The starting design was an antibody Fv modelled against a 4'-phosphopantetheinyl transferase family protein from an unclassified Mesorhizobium, or possibly one domain of it.

Target: MTANQRERALIARQTALPPDRLATLLFSAKETLFKGLYPVVRRFFGFDCAELRTPPANRCLRLHLTQTLCRELPAGESYDIRFNTTADWVLTWLAVHRLLRQA

Starting design: VH: EVQLVESGGALVQPGRSLRLSCAASGFTLSDLSMHWVRQAPGKGLEWVSGIRLISGSIGYADSVKGRFTISRDNAKNSLYLQVNSLRAEDTALYYCVKDGQDDDPGYYYPSALYYWGQGTLVTVSS VL: DIVMTQFPLSLPVTPGEPASISCRSSQSLVTFNGESLLDWYLQKPGQSPQLLIYLVSNRFSGVPDRFSGSGSGTDFTLKISRVEAEDVGVYYCMQSAGWPTFGQGTRLEIK

Structure prediction before any mutation:
Amino acid sequence: MTANQRERALIARQTALPPDRLATLLFSAKETLFKGLYPVVRRFFGFDCAELRTPPANRCLRLHLTQTLCRELPAGESYDIRFNTTADWVLTWLAVHRLLRQA
Amino acid sequence: EVQLVESGGALVQPGRSLRLSCAASGFTLSDLSMHWVRQAPGKGLEWVSGIRLISGSIGYADSVKGRFTISRDNAKNSLYLQVNSLRAEDTALYYCVKDGQDDDPGYYYPSALYYWGQGTLVTVSS
Amino acid sequence: DIVMTQFPLSLPVTPGEPASISCRSSQSLVTFNGESLLDWYLQKPGQSPQLLIYLVSNRFSGVPDRFSGSGSGTDFTLKISRVEAEDVGVYYCMQSAGWPTFGQGTRLEIK
């Protein structure tokens, strides 16, 4: 079973979402994390740098870093990606302890 | 100009407590990861505690966990280390250290610990 | 914790001759990008530590080019091609793949 198949199975345990919405939610969650961390890392890193290890709780996906991205972002660190879904779309967002300082 | 000035070190008996302070100027302390590093007389460097910028994670060396508490006061632009239940092996010069992310040359890597204060001396003696 | 081991711990050197300091970590310091989170610091007598080399091989501003760093993963080396009197002090490697930990230090002395 691929990592993606395993992650979608975790989401399915706690949600009644159809398969295409499970894939969309997982993709959206990882994209949200990538965009939130990119200003710190400032290098491209792939979706294999994060994984879901537990089922969602309270409309939250907890993603764990599988590799150290930089000094501030060590492997094993986790981030809570909040989500909401409708028939037509998926929304995900990330709350961090610190907003990006000055562009 | 970046400055870090530590204070609060003293000669104390075992079991006592101190509050170490680090006043920062030339930068906003809350914009960076900060650390305490100590050096016992004639010994090497030992990381004690830190606060990560992005995650907000706080860490402690095993030797001080449960006895020391790191904190910061953004209004005073200051970092603190509450050092409780002091032991003889805590005798050291305590440095406040800035993780120097502000000096990146156009791409971001976490930089090294390159701004160190002069240190404040804690001596624990019966 | 990631343990950092330095060798040698004491390094007497004749001025003008090369010096080499080894550092080994108990686990890999590599990031997703293949870089290793290993820095070198110099503490001169009576001073606070100062950054010498970051990310294995990058000299910090003002560091002479006689200093070079190399290595990857778990094994790292600091070299001084020609030791000068101002190089006296204690050299530390440090990892930041987790919370920082330092090597024991290498005391470089002129003999």

Every structure and effect on binding described here was computed, not measured. Residues are numbered sequentially along each chain, without a standard antibody scheme.

The Fv gripped the target's Gln67–Pro74 loop. Light-chain Asp39 formed a salt bridge with target Arg71, and heavy-chain Ser33 hydrogen-bonded to target Glu72. On one side, light-chain Phe32 lay against target Val41, Phe45 and Leu69. On the other, heavy-chain Ser55 and Ser57 hydrogen-bonded to target Glu77. This design was the first lead.

## Design 1: light-chain 30 and 32

In CDR-L1, light-chain Val30, which had no steady contact, went to Ala, and Phe32, on the target's hydrophobic patch, went to Tyr. The pair was computed to be neutral, and the lead stayed. Tyr32 exchanged target Val41 for Cys49 but kept its backbone hydrogen bond with target Thr68, suggesting that either ring fitted.

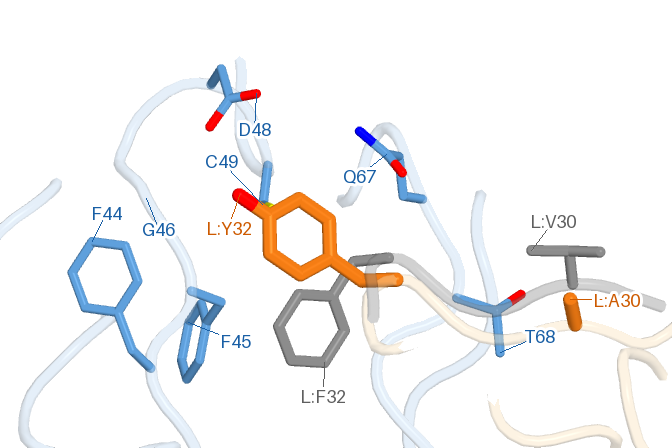
Light-chain Phe32 to Tyr and Val30 to Ala near target Phe45, Cys49 and Thr68, with old side chains gray, new ones orange and target residues blue. Each close-up shows one of several predicted models, with close polar atoms joined by dashes; a bond that most other predictions lack is treated as absent in the text.

## Design 2: heavy-chain 52

Heavy-chain Arg52 in CDR-H2, which touched target Pro74 and hydrogen-bonded to the backbone of target Arg71, became Pro. Computation found this unfavorable. No reliable pose emerged, so the reason is uncertain, but proline lacks arginine's reach and hydrogen-bond donors.

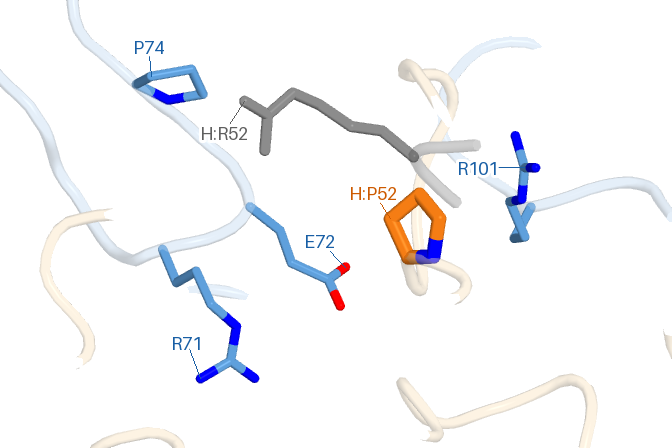
Heavy-chain Arg52 to Pro near target Arg71, Glu72 and Pro74.

## Design 3: heavy-chain 31 and light-chain 96

Heavy-chain Asp31, salt-bridged to target Arg98 and Arg101, became Ile, while light-chain Ser96, hydrogen-bonded to target Arg71, became Thr. Predicted binding was essentially unchanged. Ile31 only grazed target Leu99, and Thr96 grazed target Arg71. Either the lost bonds mattered little or new light-chain packing on target Arg43 and Arg71 compensated.

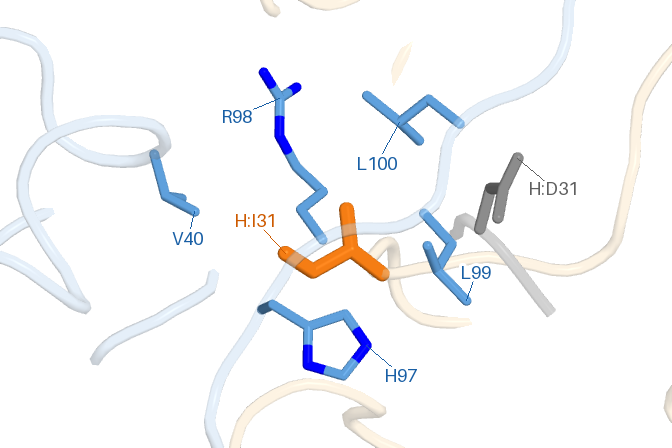
Heavy-chain Asp31 to Ile near target Arg98 and Leu99.

## Design 4: heavy-chain 30 and 109

Heavy-chain Ser30, whose backbone bonded to target Arg98, became Arg, and heavy-chain Tyr109, which brushed target Arg43, became Asp. The computed effect was neutral. The pose shifted, and Arg30 lay against target Arg42, where like-charge repulsion may have offset the packing. Asp109 hardly reached the target.

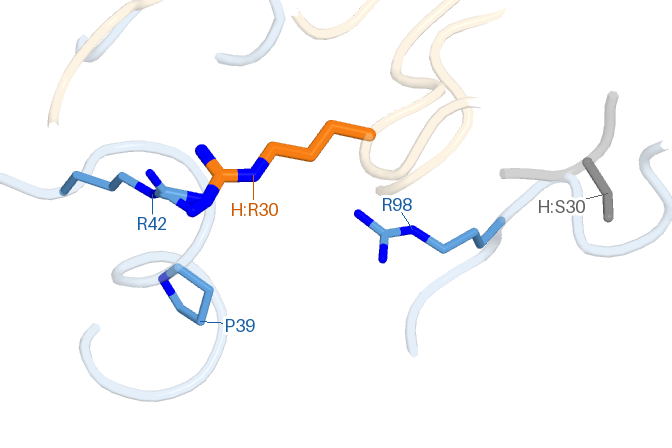
Heavy-chain Ser30 to Arg near target Pro39, Arg42 and Arg98.

## Design 5: heavy-chain 112 and light-chain 33

Heavy-chain Ala112 went to Gln and light-chain Asn33 to Phe; the old residues had only skimmed target Arg71 and Arg43, respectively. The pair was computed to be favorable and became the current lead. Gln112 remained peripheral, but Phe33 settled against target Val41, Arg43, Phe45 and Leu69, taking over the Val41 contact from light-chain Phe32. Covering this largely hydrophobic surface is the likelier explanation, although neither mutation was tested alone.

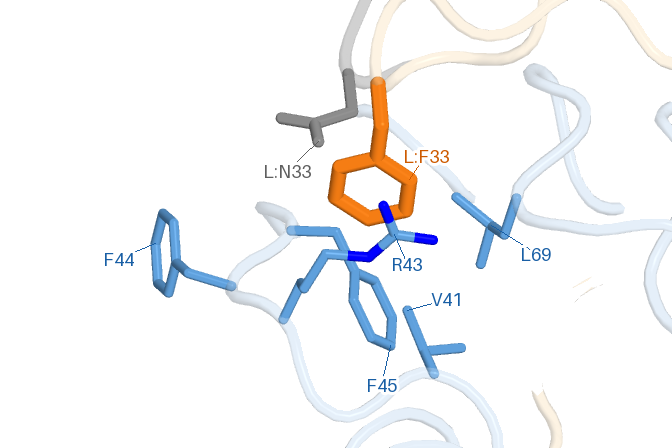
Light-chain Asn33 to Phe near target Val41, Arg43, Phe45 and Leu69.

## Design 6: light-chain 33 and 96

Light-chain Phe33, on that patch, became Val, and light-chain Ser96, resting against target Arg71, became Asp. Together they were computed to be unfavorable. The pose moved, and Val33 retained only target Arg43, probably being too short to cover the patch. Asp96 formed a salt bridge with target Arg71, but heavy-chain Asp99 lost its own, so one bridge merely replaced another.

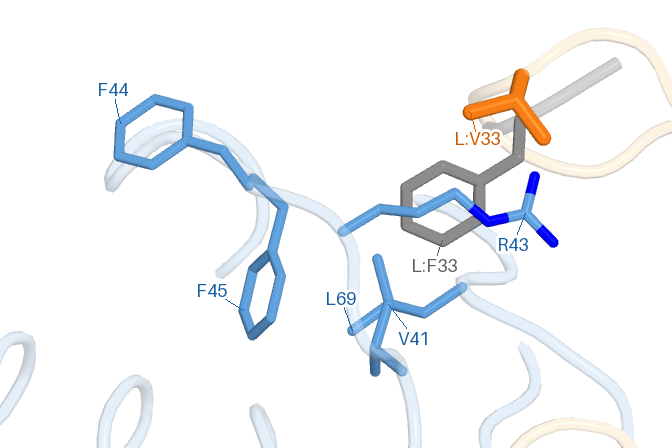
Light-chain Phe33 to Val near target Val41, Arg43, Phe45 and Leu69.

## Design 7: heavy-chain 30 and light-chain 96

Heavy-chain Ser30, now without a steady contact, became Arg, and light-chain Ser96, against target Arg71, became Thr. The computed effect was favorable, making this the current lead. Arg30 found no lasting partner and Thr96 only brushed target Arg71, though heavy-chain Ile54 gained packing on target Tyr79. These contacts hardly explain the gain. Both mutations had appeared in neutral designs, so context may have mattered.

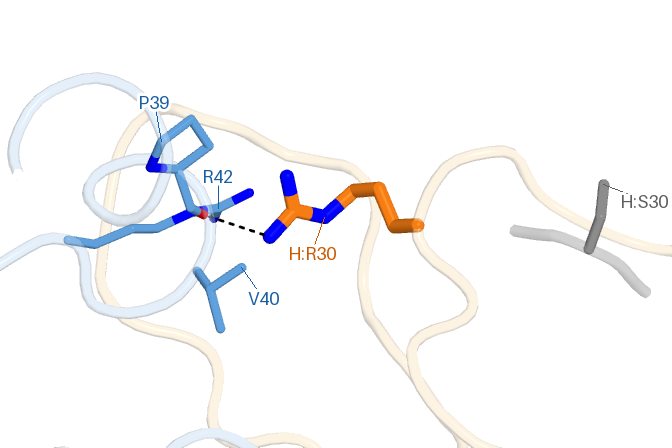
Heavy-chain Ser30 to Arg near target Pro39, Val40 and Arg42.

## Design 8: heavy-chain 30 and light-chain 37

Heavy-chain Arg30, still unengaged, went to Phe, and light-chain Leu37, which lay against target Arg71, went to Trp. This was computed to be strongly unfavorable. The model gave no dependable pose. Tryptophan may have crowded the central target loop, but either mutation could have been responsible.

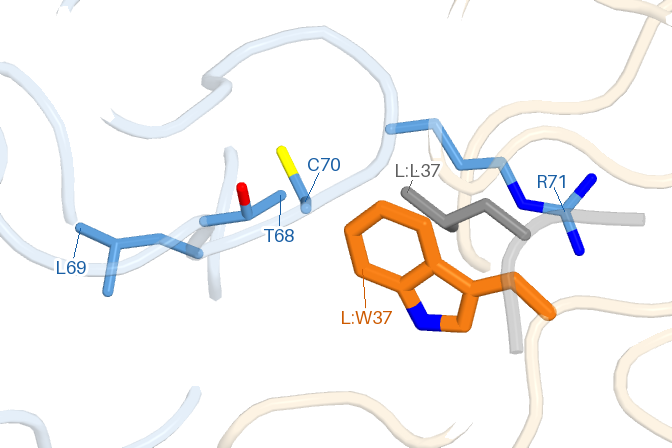
Light-chain Leu37 to Trp near target Leu69, Cys70 and Arg71.

## Design 9: heavy-chain 113

Heavy-chain Leu113 in CDR-H3 had no steady target contact and was changed to Thr. This single mutation was computed to be favorable and gave the new current lead. Thr113 only grazed target Arg71. However, heavy-chain Arg52 gained a salt bridge with target Glu72, heavy-chain Asp99 packed against that glutamate, and heavy-chain Tyr109 reached target Arg42. The smaller side chain probably acted indirectly, letting the loops seat differently.

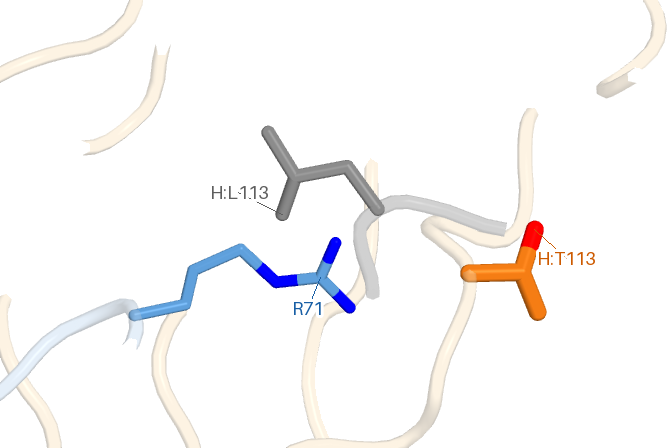
Heavy-chain Leu113 to Thr near target Arg71.

## Design 10: heavy-chain 107

Heavy-chain Tyr107, in faint contact with target Pro39, became Phe. The prediction showed no real change. Phe107 skimmed target Arg42 and Arg43, and heavy-chain Tyr109 left Arg42. At this edge of the interface, the hydroxyl seemed dispensable.

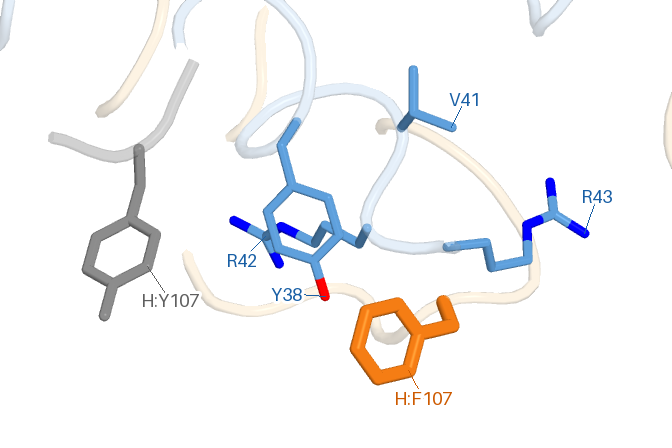
Heavy-chain Tyr107 to Phe near target Val41, Arg42 and Arg43.

## Design 11: heavy-chain 33

Heavy-chain Ser33, which touched and hydrogen-bonded to target Glu72, became Asn. The mutation was computed to be neutral. Asn33 kept the packing without the bond, perhaps affordably because other heavy-chain residues also held Glu72.

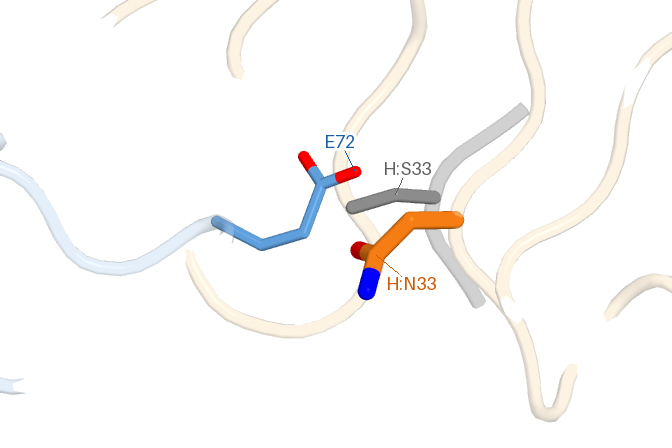
Heavy-chain Ser33 to Asn beside target Glu72.

## Design 12: light-chain 31 and 33

Light-chain Thr31, against target Thr68 and Leu69, went to Leu, and light-chain Phe33, on the hydrophobic patch, went to Trp. Computation rated the pair strongly unfavorable. Leu31 touched target Thr68 and Cys70, Trp33 kept only target Arg43, and light-chain Glu35 lost its salt bridge to that arginine. Enlarging both side chains may have kept CDR-L1 from fitting the patch.

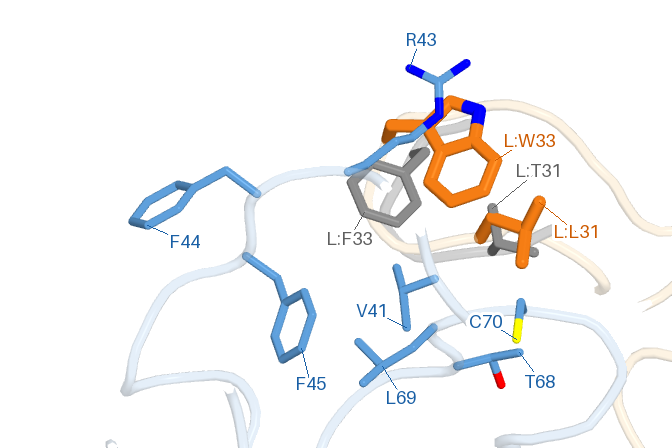
Light-chain Phe33 to Trp and Thr31 to Leu near target Arg43, Phe45, Thr68 and Leu69.

## Design 13: heavy-chain 55

Heavy-chain Ser55, which hydrogen-bonded to Glu77 and touched Tyr79 on a target strand, became Thr. Computed binding stayed level. Thr55 preserved those contacts, as expected for another small hydroxyl side chain.

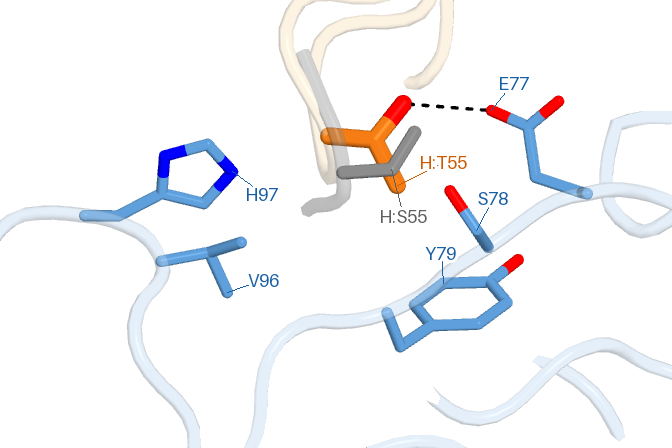
Heavy-chain Ser55 to Thr near target Glu77 and Tyr79.

## Design 14: heavy-chain 52 and 112

Heavy-chain Arg52, salt-bridged to target Glu72 and lying on target Pro74, became Val, while heavy-chain Gln112, at the fringe of target Arg71, became Glu. The result was computed to be strongly unfavorable. The pose shifted, Val52 kept only packing on target Glu72, and Glu112 formed no salt bridge. Together with the proline result, this suggests that the long, positive side chain mattered, though Glu112 may have shared the cost.

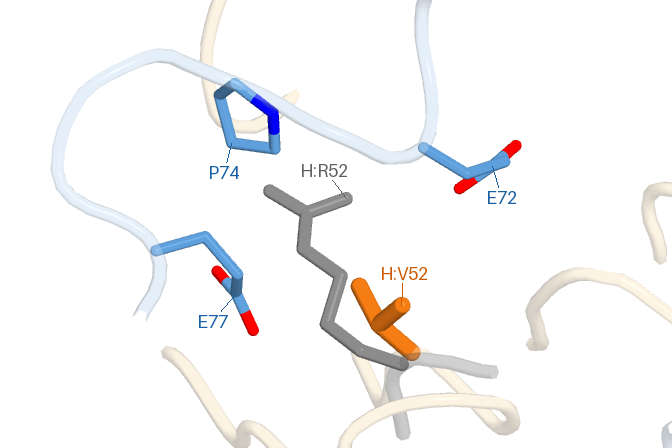
Heavy-chain Arg52 to Val near target Glu72, Pro74 and Glu77.

## Design 15: heavy-chain 109 and light-chain 35

Heavy-chain Tyr109, against target Val40 and Arg42, became Phe, and light-chain Glu35, salt-bridged to target Arg43, became Asp. The pair made little computed difference. Asp35 kept the bridge, whereas Phe109 lost steady contact, implying that this ring's packing was not essential.

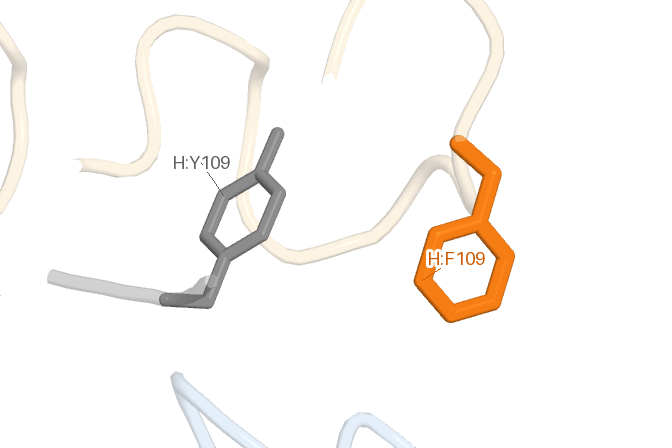
Heavy-chain Tyr109 to Phe, with no target residue close enough to draw.

## Design 16: light-chain 33 and 37

Light-chain Phe33, on the hydrophobic patch, went to Tyr, and light-chain Leu37, now against target Cys70, went to Met. This combination was computed to be unfavorable. Tyr33 hydrogen-bonded to the backbone of target Arg43 and Phe44 but left target Phe45, while Met37 moved to target Arg71. Heavy-chain Arg52 also lost its salt bridge with target Glu72. The new hydrogen bonds apparently did not repay these losses.

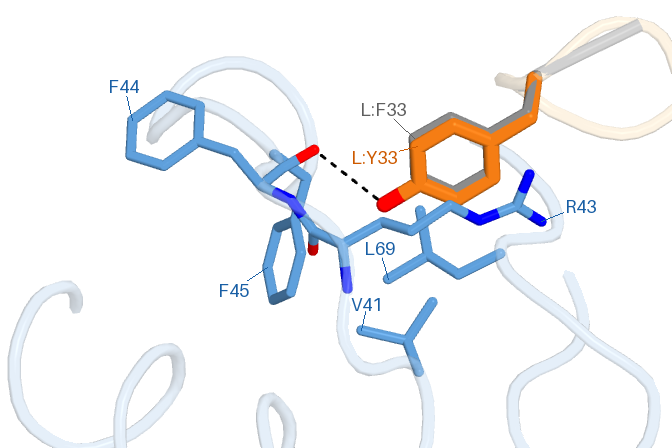
Light-chain Phe33 to Tyr near target Arg43, Phe44 and Phe45.

## Design 17: heavy-chain 56 and 106

Heavy-chain Gly56, barely reaching target His97, became Lys, and heavy-chain Gly106, with no steady contact, became Ser. The computed outcome was neutral, so the lead stayed. Lys56 lay against target His97 and Ser106 remained unengaged. New CDR-H3 contacts with target Arg42 and Arg43 may have balanced the lost salt bridge between light-chain Asp39 and target Arg71.

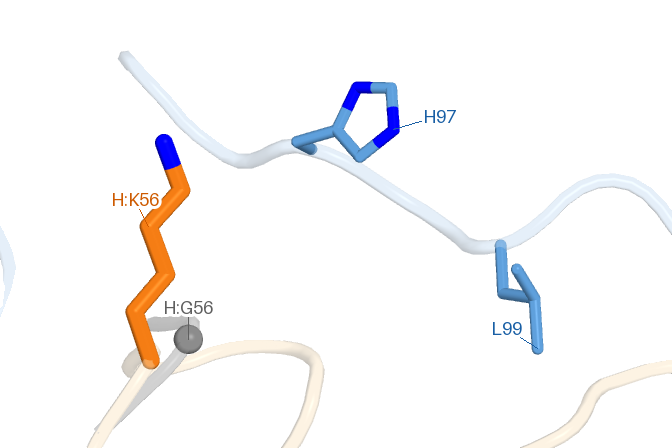
Heavy-chain Gly56 to Lys near target His97 and Leu99.

## The final design

Design 9 was the best overall, computed to be far more favorable than the start, with a confidently predicted interface. It carried heavy-chain Ser30 to Arg, Ala112 to Gln and Leu113 to Thr, with light-chain Asn33 to Phe and Ser96 to Thr.

Final design: VH: EVQLVESGGALVQPGRSLRLSCAASGFTLRDLSMHWVRQAPGKGLEWVSGIRLISGSIGYADSVKGRFTISRDNAKNSLYLQVNSLRAEDTALYYCVKDGQDDDPGYYYPSQTYYWGQGTLVTVSS VL: DIVMTQFPLSLPVTPGEPASISCRSSQSLVTFFGESLLDWYLQKPGQSPQLLIYLVSNRFSGVPDRFSGSGSGTDFTLKISRVEAEDVGVYYCMQTAGWPTFGQGTRLEIK

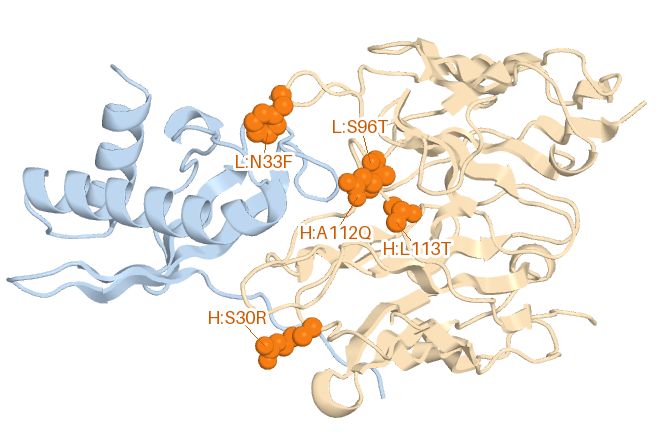
The final complex, with the target pale blue, the binder pale orange and the side chains that differ from the start as orange spheres.

The predictions favored aromatic cover for target Val41, Phe45 and Leu69, supplied by light-chain Phe32 and Phe33. Position 32 tolerated Tyr, but designs with Val, Trp or Tyr at 33 all fell behind Phe, though each carried a second mutation.

They also favored complementary charge: heavy-chain Arg52 for target Glu72, heavy-chain Asp99 and light-chain Asp39 for target Arg71, and Glu or Asp at light-chain 35 for target Arg43. Small hydroxyl side chains at heavy-chain 55 and 57 suited target Glu77, and Thr was preferred to Leu at heavy-chain 113.

The changes to avoid, by these predictions, were replacing heavy-chain Arg52 with a short nonpolar residue, trading light-chain Phe33's packing for polar contacts and, less certainly, adding bulk at light-chain 31 or 37.